# An antibody against the edge of an ASCH domain

A phenylalanine, set between a glycine and a glutamate in a short turn, marks one end of the site considered here. The strand leaving that turn offers backbone hydrogen bonds and a mixture of charged and hydrophobic side chains. The target was an ASCH domain-containing protein from Eubacteriales, possibly just one domain of it, and the binder was an antibody Fv. Every structure and every effect on binding described here was predicted by computation, and none was measured.

Target sequence: MITKDNFIETTMKRLKKLEEGQCIIIKTYKKDRSLTIERLKDEQVNVYEEGFENKVYKDIKENELKKLLKMLGRIEFPRSHSLWLQVTNQKEN

Starting antibody: VH: QVQLVQSGGGVVQPRRSLRLSCAASGFTFSSYDMHWVRQAPGKGLEWVAVIKYDGSQKYYADSVKGRFTVSRDNSKNTLYLQMNSLRAEDTSVYYCARRGRVIITPEGVSGPFWTWGQGTLVTVSS VL: QPVLTQPPSASGSPGQRVTISCSGSSSNSGNYIPNWYQQLPGTAPKLLIYSNDERASGVPDRFSGSKSGTSASLAISGLQSEDEAVYYCAALDSSNALITVFGGGTKLTVL

Predicted structure:
Amino acid sequence: MITKDNFIETTMKRLKKLEEGQCIIIKTYKKDRSLTIERLKDEQVNVYEEGFENKVYKDIKENELKKLLKMLGRIEFPRSHSLWLQVTNQKEN
Amino acid sequence: QVQLVQSGGGVVQPRRSLRLSCAASGFTFSSYDMHWVRQAPGKGLEWVAVIKYDGSQKYYADSVKGRFTVSRDNSKNTLYLQMNSLRAEDTSVYYCARRGRVIITPEGVSGPFWTWGQGTLVTVSS
Amino acid sequence: QPVLTQPPSASGSPGQRVTISCSGSSSNSGNYIPNWYQQLPGTAPKLLIYSNDERASGVPDRFSGSKSGTSASLAISGLQSEDEAVYYCAALDSSNALITVFGGGTKLTVL
Repeated sequence: MITKDNFIETTMKRLKKLEEGQCIIIKTYKKDRSLTIERLKDEQVNVYEEGFENKVYKDIKENELKKLLKMLGRIEFPRSHSLWLQVTNQKEN
Repeated sequence: QVQLVQSGGGVVQPRRSLRLSCAASGFTFSSYDMHWVRQAPGKGLEWVAVIKYDGSQKYYADSVKGRFTVSRDNSKNTLYLQMNSLRAEDTSVYYCARRGRVIITPEGVSGPFWTWGQGTLVTVSS
Repeated sequence: QPVLTQPPSASGSPGQRVTISCSGSSSNSGNYIPNWYQQLPGTAPKLLIYSNDERASGVPDRFSGSKSGTSASLAISGLQSEDEAVYYCAALDSSNALITVFGGGTKLTVL
């Protein structure tokens, strides 16, 4: 469990340790909405939004990710205080 | 697995009504906007209607506006299309479809339909 | 009103390369990124290409997509008899991104 106030900084710290193809998944307490950050090469990520909106933001530069996460936190976590954070190996064929 | 299973088609006379159903499984139905797309015999695909995940907004093609109503029951994972005042030109195979994620890239935006129902034939004839 | 224009037909012999065009403007952001669908006789459409040049799962790499300006292309190399189908481009409506606009479809014949 992490807080909404620190999820962006926690995400940025964990992202530095990920290998290409690994993901950070952030969910609401009820696990009904989520953001997934997929590590790409060249300091890029894909961000998957599953909740009130269903979007993917492709090839986001790591130095622009904080701004995107602030926006998505307001959209998907408007009343959240606590969030789940996990790291997974999601590999696609 | 993600699945859309359709029912409710058939042969009806002009000016009559018919309701199509599309049962969803394998995904959180209440999180996705749902669509209807039709195809007249020997013709191309025509987008018909969309309903937002929570039912808050609905949009229709001009060809069906005022006659068709899209609806959903999130407790039953089911999408509906109520077709009133049917005309011969409404004869089509009707597909329900789920858009995948809207994809935002530096080059622009795309919204593919990843999942389609099997199609339901509606024939409107005298 | 946005219109996506495709040639009504295309043809090629086995092993050849065929290109199907899709032209028009329907993007809300001023950019237009079509998706491509294959429809085999008697079946529902199947997604082939999305987000310009991304292949859907299970689609062979002989299918490819590209875009130049307001025109997009689907290319099929190494043409096979099972590629005989109708191909549709589709894009989000320029005024309402909840709405999809389909091209008229291109019937591909393998000679």

Antibody residues carry the prefix H: or L: for the heavy or light chain, and target residues have no prefix. Numbering is sequential along each chain and follows no antibody scheme.

In the starting model, CDR-H3 lay along the target strand, where H:Val102 and H:Ile104 made backbone hydrogen bonds with Asn54, Val56 and Lys58. H:Arg101 formed a salt bridge with Glu50, and L:Glu54 formed one with Lys58. Each round mutated the template, meaning the best design so far, and was judged against it.

## Round 1. H:Tyr32Met, H:Tyr53Ser and H:Ile104Tyr

H:Tyr32 in CDR-H1 rested on Asn54, H:Tyr53 in CDR-H2 on Phe52, and H:Ile104 in CDR-H3 on Lys55 and Tyr57. Replacing all three was predicted to be severely damaging. No reliable complex emerged, so the loss could not be traced to one mutation.

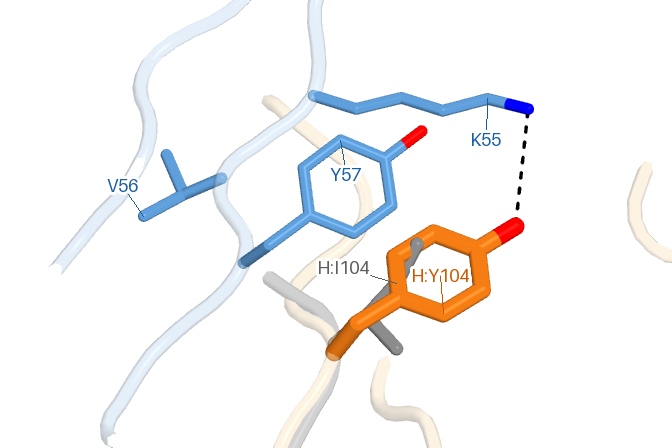
H:Ile104Tyr is shown near Lys55, Val56 and Tyr57, with the old side chain gray, the new one orange and target residues blue. Dashes in these pictures mark polar contacts in a single prediction; only those that persist from model to model count as bonds in the text.

## Round 2. H:Ile104Ala

This mutation cut the side chain lying against Lys55 and Tyr57 back to a methyl group. Predicted affinity fell sharply, and the antibody could not be placed with confidence. Alanine retains the backbone groups that bonded to Val56 and Lys58, so the pairing probably also needed the isoleucine's hydrophobic bulk or its preference for an extended conformation.

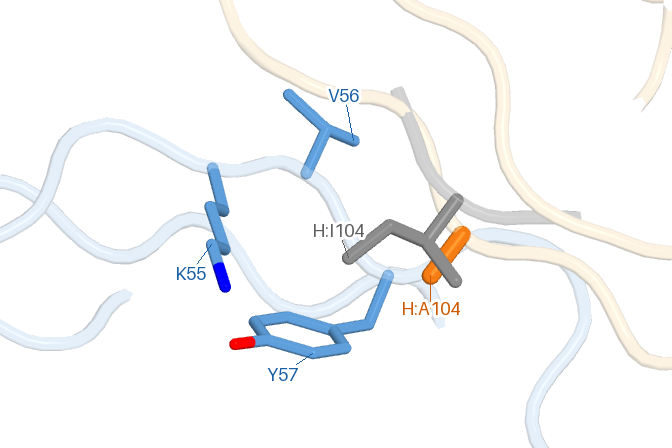
H:Ile104Ala is shown beside target Lys55, Val56 and Tyr57.

## Round 3. H:Ile103Leu

The neighboring H:Ile103 lay against Val56 and Lys58. Exchanging it for its isomer was predicted to weaken binding greatly, and the binding mode became uncertain. Leucine branches one carbon farther from the backbone, which suggested that shape mattered here and hydrophobicity alone was insufficient.

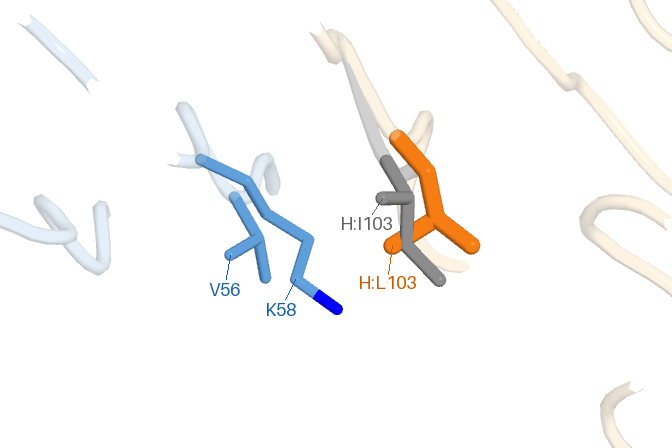
H:Ile103Leu is shown with target Val56 and Lys58.

## Round 4. H:Ile103Glu

An acid now replaced the same isoleucine, next to Val56 and the positively charged Lys58. The mutation was predicted to be tolerated, with no real gain, and the template stayed unchanged. H:Glu103 still touched Val56 and formed a salt bridge with Lys58, but L:Glu54 lost its own bridge to that lysine. One ion pair had apparently been traded for another.

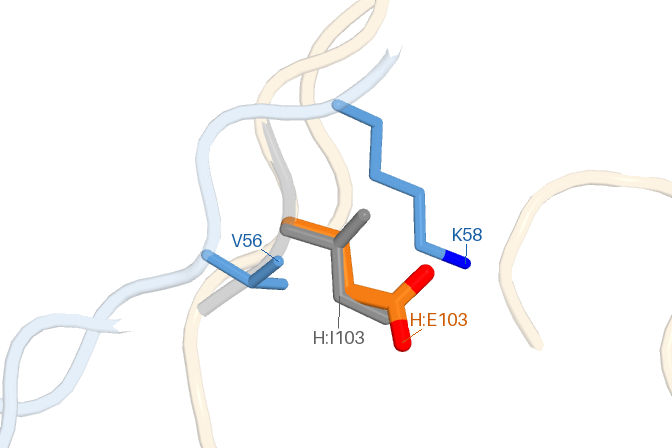
H:Ile103Glu is drawn alongside target Val56 and Lys58.

## Round 5. H:Tyr53Lys and L:Asn28Val

H:Tyr53 leaned on Phe52, whereas L:Asn28 in CDR-L1 had no lasting contact with the target. The pair of mutations was predicted to be beneficial, and both entered the template. H:Lys53 kept the contact with Phe52 and added hydrogen bonds to the backbone of Gly51 and Phe52, while L:Val28 made no stable contact. Lysine plausibly suited the turn because its hydrocarbon stem can lie on a ring while its amino group reaches carbonyl oxygens, although it was not tested alone.

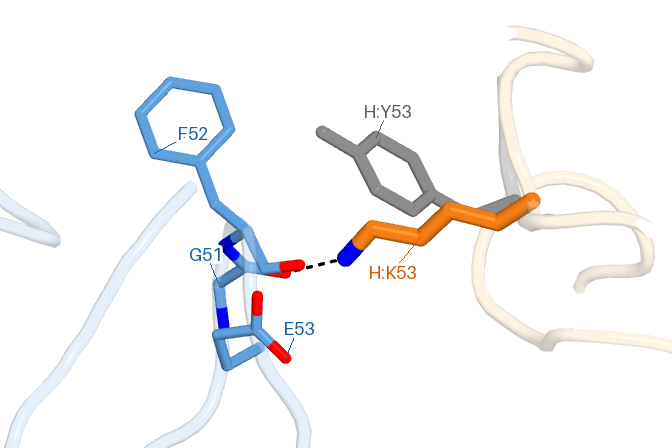
H:Tyr53Lys is shown at target Gly51, Phe52 and Glu53.

## Round 6. H:Tyr32Asp, H:Lys52Arg and L:Asn31Thr

In this template H:Tyr32 only grazed Asn54, H:Lys52 in CDR-H2 formed a salt bridge with Glu53, and L:Asn31 in CDR-L1 made no persistent contact. Predicted affinity rose substantially, and all three mutations were carried forward.

The contacts explained little of the gain. H:Arg52 kept the bridge, H:Asp32 only brushed Asn54, and L:Thr31 did not engage the target. H:Lys53 even lost its bond to Gly51, and H:Arg101 lost its packing against Glu50 while keeping the salt bridge. Arginine's broad guanidinium group may have held Glu53 better, but the three effects could not be separated.

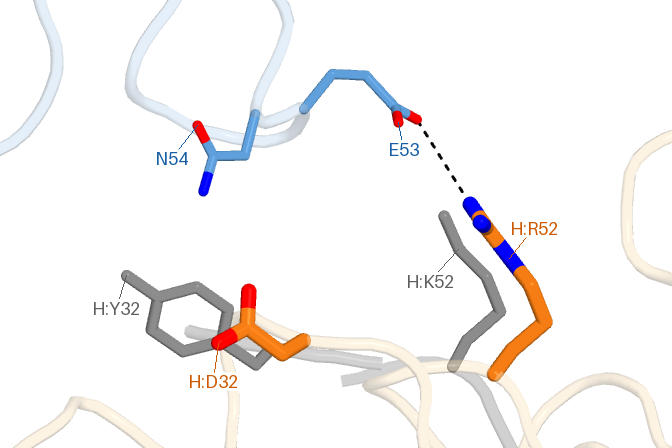
H:Lys52Arg and H:Tyr32Asp are shown with target Glu53 and Asn54.

## Round 7. H:Arg52Lys, H:Trp114Lys and L:Thr31Asn

Two reversions accompanied a mutation of H:Trp114 in CDR-H3. Of the three old residues, only H:Arg52 engaged the target steadily, through Glu53. The combination was predicted to be deleterious. H:Lys52 lost the bridge and merely skimmed Phe52 and Glu53, and the other two positions still made no steady contact. H:Pro106 also left Asp59, while H:Ser31 gained a hydrogen bond to Asn54 and H:Lys53 one to Gly51. The lost bridge may have contributed, but so may the removal of a large aromatic residue from the antibody.

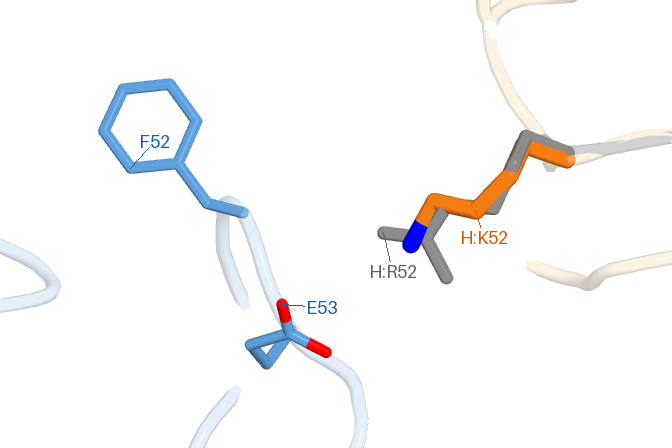
H:Arg52Lys is shown near target Phe52 and Glu53, with the old binder laid onto the new pose.

## Round 8. H:Ile103Glu

H:Ile103, still against Val56 and Lys58, was changed to glutamate in the newer template. This time the mutation was predicted to weaken binding markedly. The glutamate again touched Val56 and paired with Lys58, so its contacts did not account for the difference from round 4. Its effect evidently depended on the rest of the antibody.

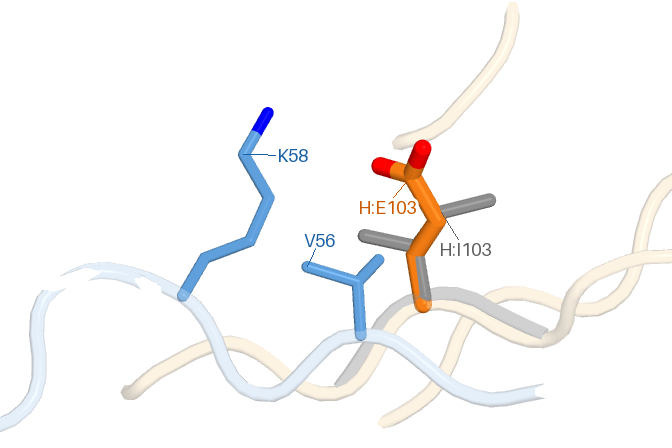
H:Ile103Glu is shown in the newer template with target Val56 and Lys58.

## Round 9. H:Gly100Thr, H:Ile104Val and H:Pro106Phe

Within CDR-H3, H:Gly100 made glancing contact with Asn54, H:Ile104 covered Lys55 and Tyr57, and H:Pro106 rested on Asp59. With all three mutated, predicted affinity fell.

H:Val104 preserved the backbone pairing and the Tyr57 contact but no longer reached Lys55, and H:Phe106 found no stable partner. H:Thr100 gained a backbone hydrogen bond to Asn54, and H:Arg52 bonded to the Phe52 backbone. However, H:Arg101 lost its hydrogen bond to Asn54, and H:Thr105 came off Lys58. The reduced packing along the strand probably outweighed the new bonds.

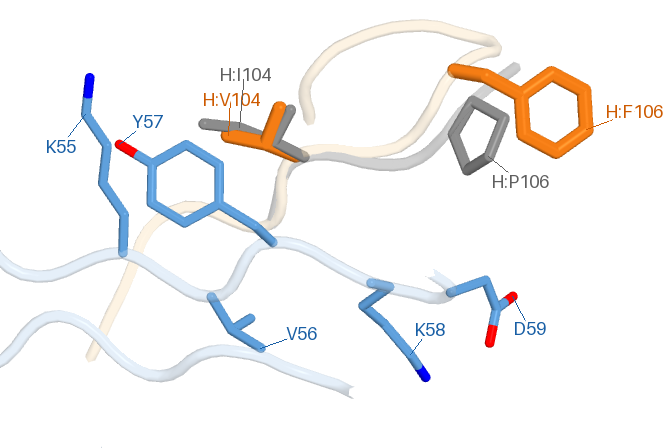
H:Ile104Val and H:Pro106Phe are shown along target Lys55 to Asp59.

## Round 10. H:Arg101Lys, H:Val102Thr and H:Ile104Leu

H:Arg101 paired with Glu50, hydrogen-bonded to Asn54 and lay across Asn54, Lys55 and Val56, close to the like charge of Lys91. H:Val102 and H:Ile104 supplied the backbone pairing. These three conservative mutations were together predicted to be highly damaging, and they left no dependable model of the complex. Lysine cannot reproduce arginine's flat array of hydrogen-bond donors, but that was only one possible cause.

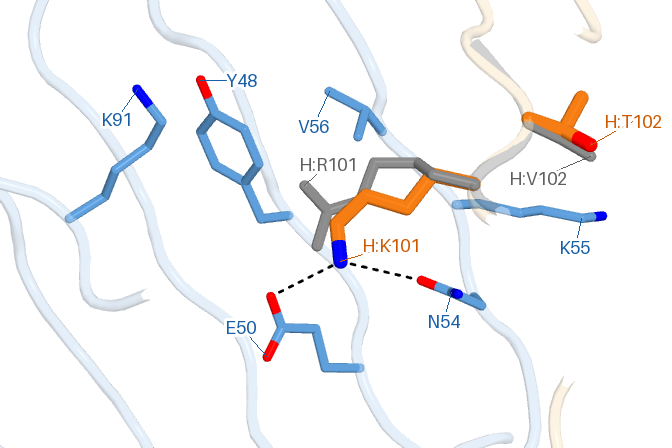
H:Arg101Lys and H:Val102Thr are shown with target Tyr48, Glu50, Asn54, Lys55, Val56 and Lys91.

## Round 11. H:Ile104Leu

The isoleucine on Lys55 and Tyr57 was next changed to leucine alone. Predicted affinity dropped steeply. Leucine kept both contacts and the backbone bonds to Val56 and Lys58, so no missing interaction explained the result. Isoleucine, branched at its beta carbon, may have fitted more closely or held the loop in a better strand conformation. This mutation could by itself have accounted for the loss in round 10.

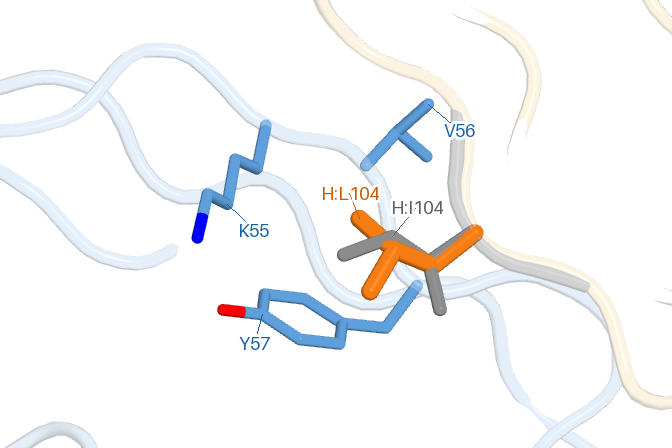
H:Ile104Leu is shown against target Lys55, Val56 and Tyr57.

## Round 12. H:Lys53Thr, H:Ile104Leu and H:Pro106Tyr

In the template, H:Lys53 bonded to the Phe52 backbone and formed a salt bridge with Glu53. H:Ile104 lay on Lys55 and Tyr57, and H:Pro106 on Asp59. The triple mutation was predicted to be strongly deleterious, and the antibody's position was unresolved. Because H:Ile104Leu was already costly alone, little could be learned about the other two.

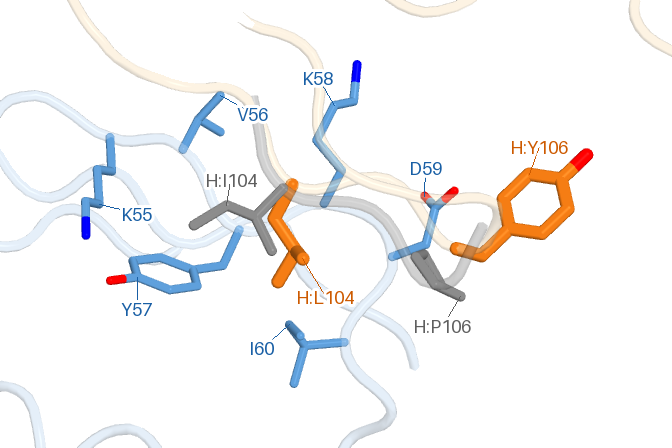
H:Ile104Leu and H:Pro106Tyr are shown near target Lys55 to Ile60, with the variant laid onto the earlier design's pose.

## Round 13. H:Asp32Leu

H:Asp32, in marginal contact with Asn54, was replaced by a hydrophobic residue of similar shape. This was predicted to weaken binding. Leucine touched Asn54 just as lightly, and H:Lys53 regained its bond to Gly51, so the contacts offered no clear cause. A small polar residue may have been better suited to the surroundings of the Asn54 amide.

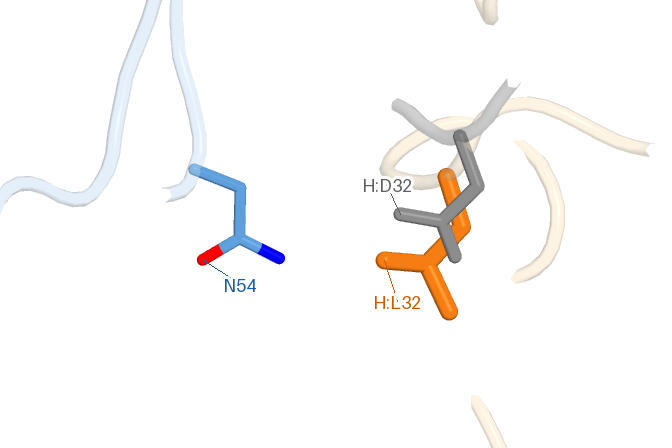
H:Asp32Leu is shown beside target Asn54.

## Round 14. H:Arg101Glu and H:Ile104Gly

One mutation reversed the charge facing Glu50, and the other removed the side chain on Lys55 and Tyr57. A large fall in affinity was predicted, with no trustworthy binding geometry. Repulsion from Glu50 and a bare, flexible position 104 were both plausible causes.

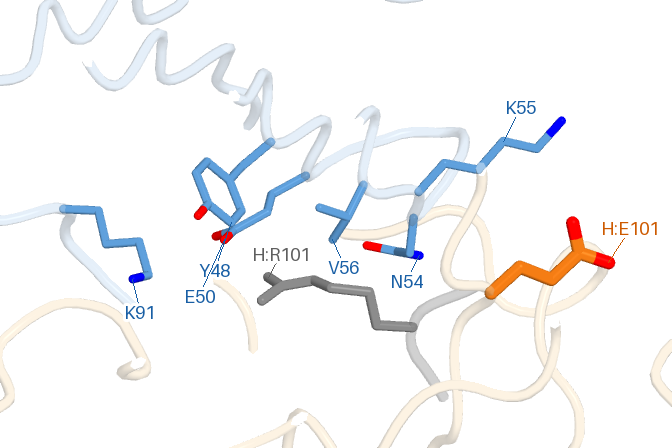
H:Arg101Glu is shown among target Tyr48, Glu50, Asn54, Lys55, Val56 and Lys91.

## Round 15. H:Pro106Lys

H:Pro106 touched Asp59, just past the paired strand. Lysine here was predicted to be advantageous and was adopted into the template. The contacts did not show why, since the packing on Asp59 disappeared and the new side chain approached the like charge of Lys61. Removing proline may have relaxed the loop, or the lysine may have felt a longer-range attraction to Asp59 and Glu64.

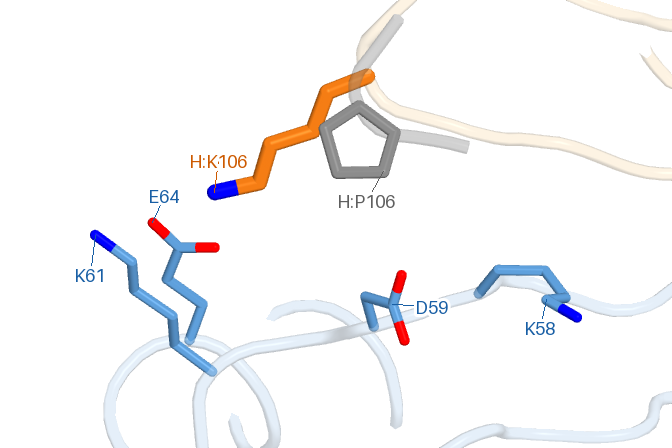
H:Pro106Lys is shown with target Lys58, Asp59, Lys61 and Glu64.

## Round 16. H:Lys53Tyr and H:Lys106Tyr

Tyrosine replaced both H:Lys53, which engaged the Phe52 backbone and Glu53, and H:Lys106, which lay near Lys61. The change was predicted to be very damaging, and no convincing complex was obtained. Losing the charge at the turn was a reasonable suspect, consistent with round 5, but position 106 might have shared the blame.

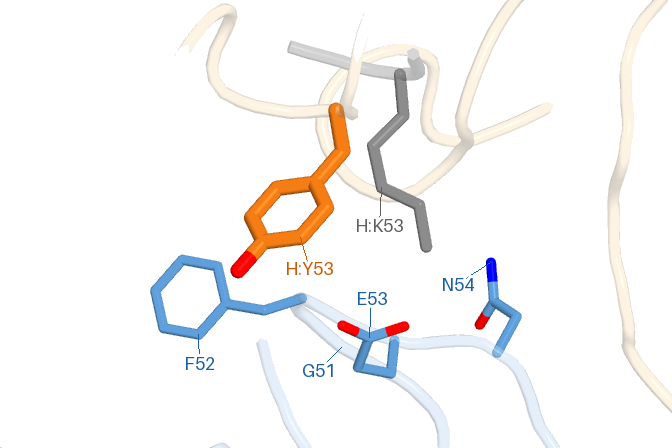
H:Lys53Tyr is shown at target Gly51, Phe52, Glu53 and Asn54.

## Round 17. H:Lys53Leu, H:Arg101Ser and H:Ile104Met

These mutations affected the lysine at Phe52 and Glu53, the arginine spanning Tyr48, Glu50 and Asn54 to Val56, and the isoleucine on Lys55 and Tyr57. Predicted affinity fell a long way.

H:Leu53 made only faint contact with Gly51 and Phe52, and H:Ser101 kept just the hydrogen bond to Asn54. H:Met104 preserved the pairing and packing and also touched Val56. H:Ser31 and H:Arg52 gained hydrogen bonds to Asn54 and Phe52, respectively, and H:Lys106 moved away from Lys61. These changes apparently could not make up for two lost salt bridges and the arginine's packing, though methionine may have carried its own cost.

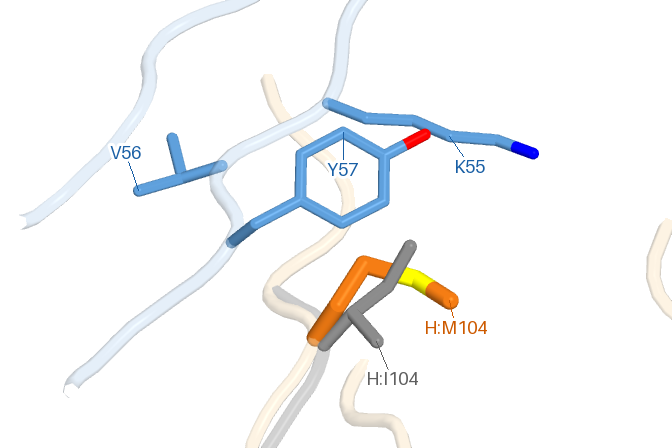
H:Ile104Met is shown against target Lys55, Val56 and Tyr57.

## The final design

The best design was the template from round 15, which carried H:Tyr32Asp, H:Lys52Arg, H:Tyr53Lys, H:Pro106Lys, L:Asn28Val and L:Asn31Thr. It was predicted to bind far more strongly than the starting antibody. Its interface was modelled with confidence and included a hydrogen bond from H:Asp32 to Asn54.

Final antibody: VH: QVQLVQSGGGVVQPRRSLRLSCAASGFTFSSDDMHWVRQAPGKGLEWVAVIRKDGSQKYYADSVKGRFTVSRDNSKNTLYLQMNSLRAEDTSVYYCARRGRVIITKEGVSGPFWTWGQGTLVTVSS VL: QPVLTQPPSASGSPGQRVTISCSGSSSVSGTYIPNWYQQLPGTAPKLLIYSNDERASGVPDRFSGSKSGTSASLAISGLQSEDEAVYYCAALDSSNALITVFGGGTKLTVL

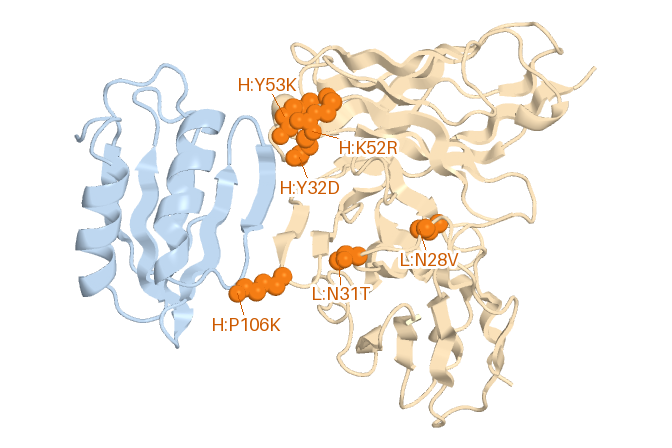
The final complex is shown with the target pale blue, the binder pale orange and the side chains that differ from the start as orange spheres.

## What this target wants from a binder

The predictions favored an extended CDR-H3 whose H:Val102 and H:Ile104 paired with the backbone of Asn54, Val56 and Lys58. They favored isoleucine at both H:103, on Val56 and Lys58, and H:104, on Lys55 and Tyr57. Arginine at H:101 combined a salt bridge to Glu50 with broad packing, although it was never mutated alone. L:Glu54 supplied the countercharge for Lys58.

Around this core, the preferred designs presented long, basic side chains at H:52 and H:53 to Glu53 and the Phe52 turn. Aspartate was favored over leucine at H:32, and lysine over proline at H:106. The two light-chain mutations had no demonstrated role of their own.

The predictions argued most strongly against replacing H:Ile104, since every variant that did so fared worse. They also disfavored leucine at H:103, and glutamate there was neutral at best despite its salt bridge. Variants that removed the positive charge at H:53 or H:101 fared badly too, though always alongside other mutations. The gains in predicted affinity came from changing the flanks while leaving the paired strand intact.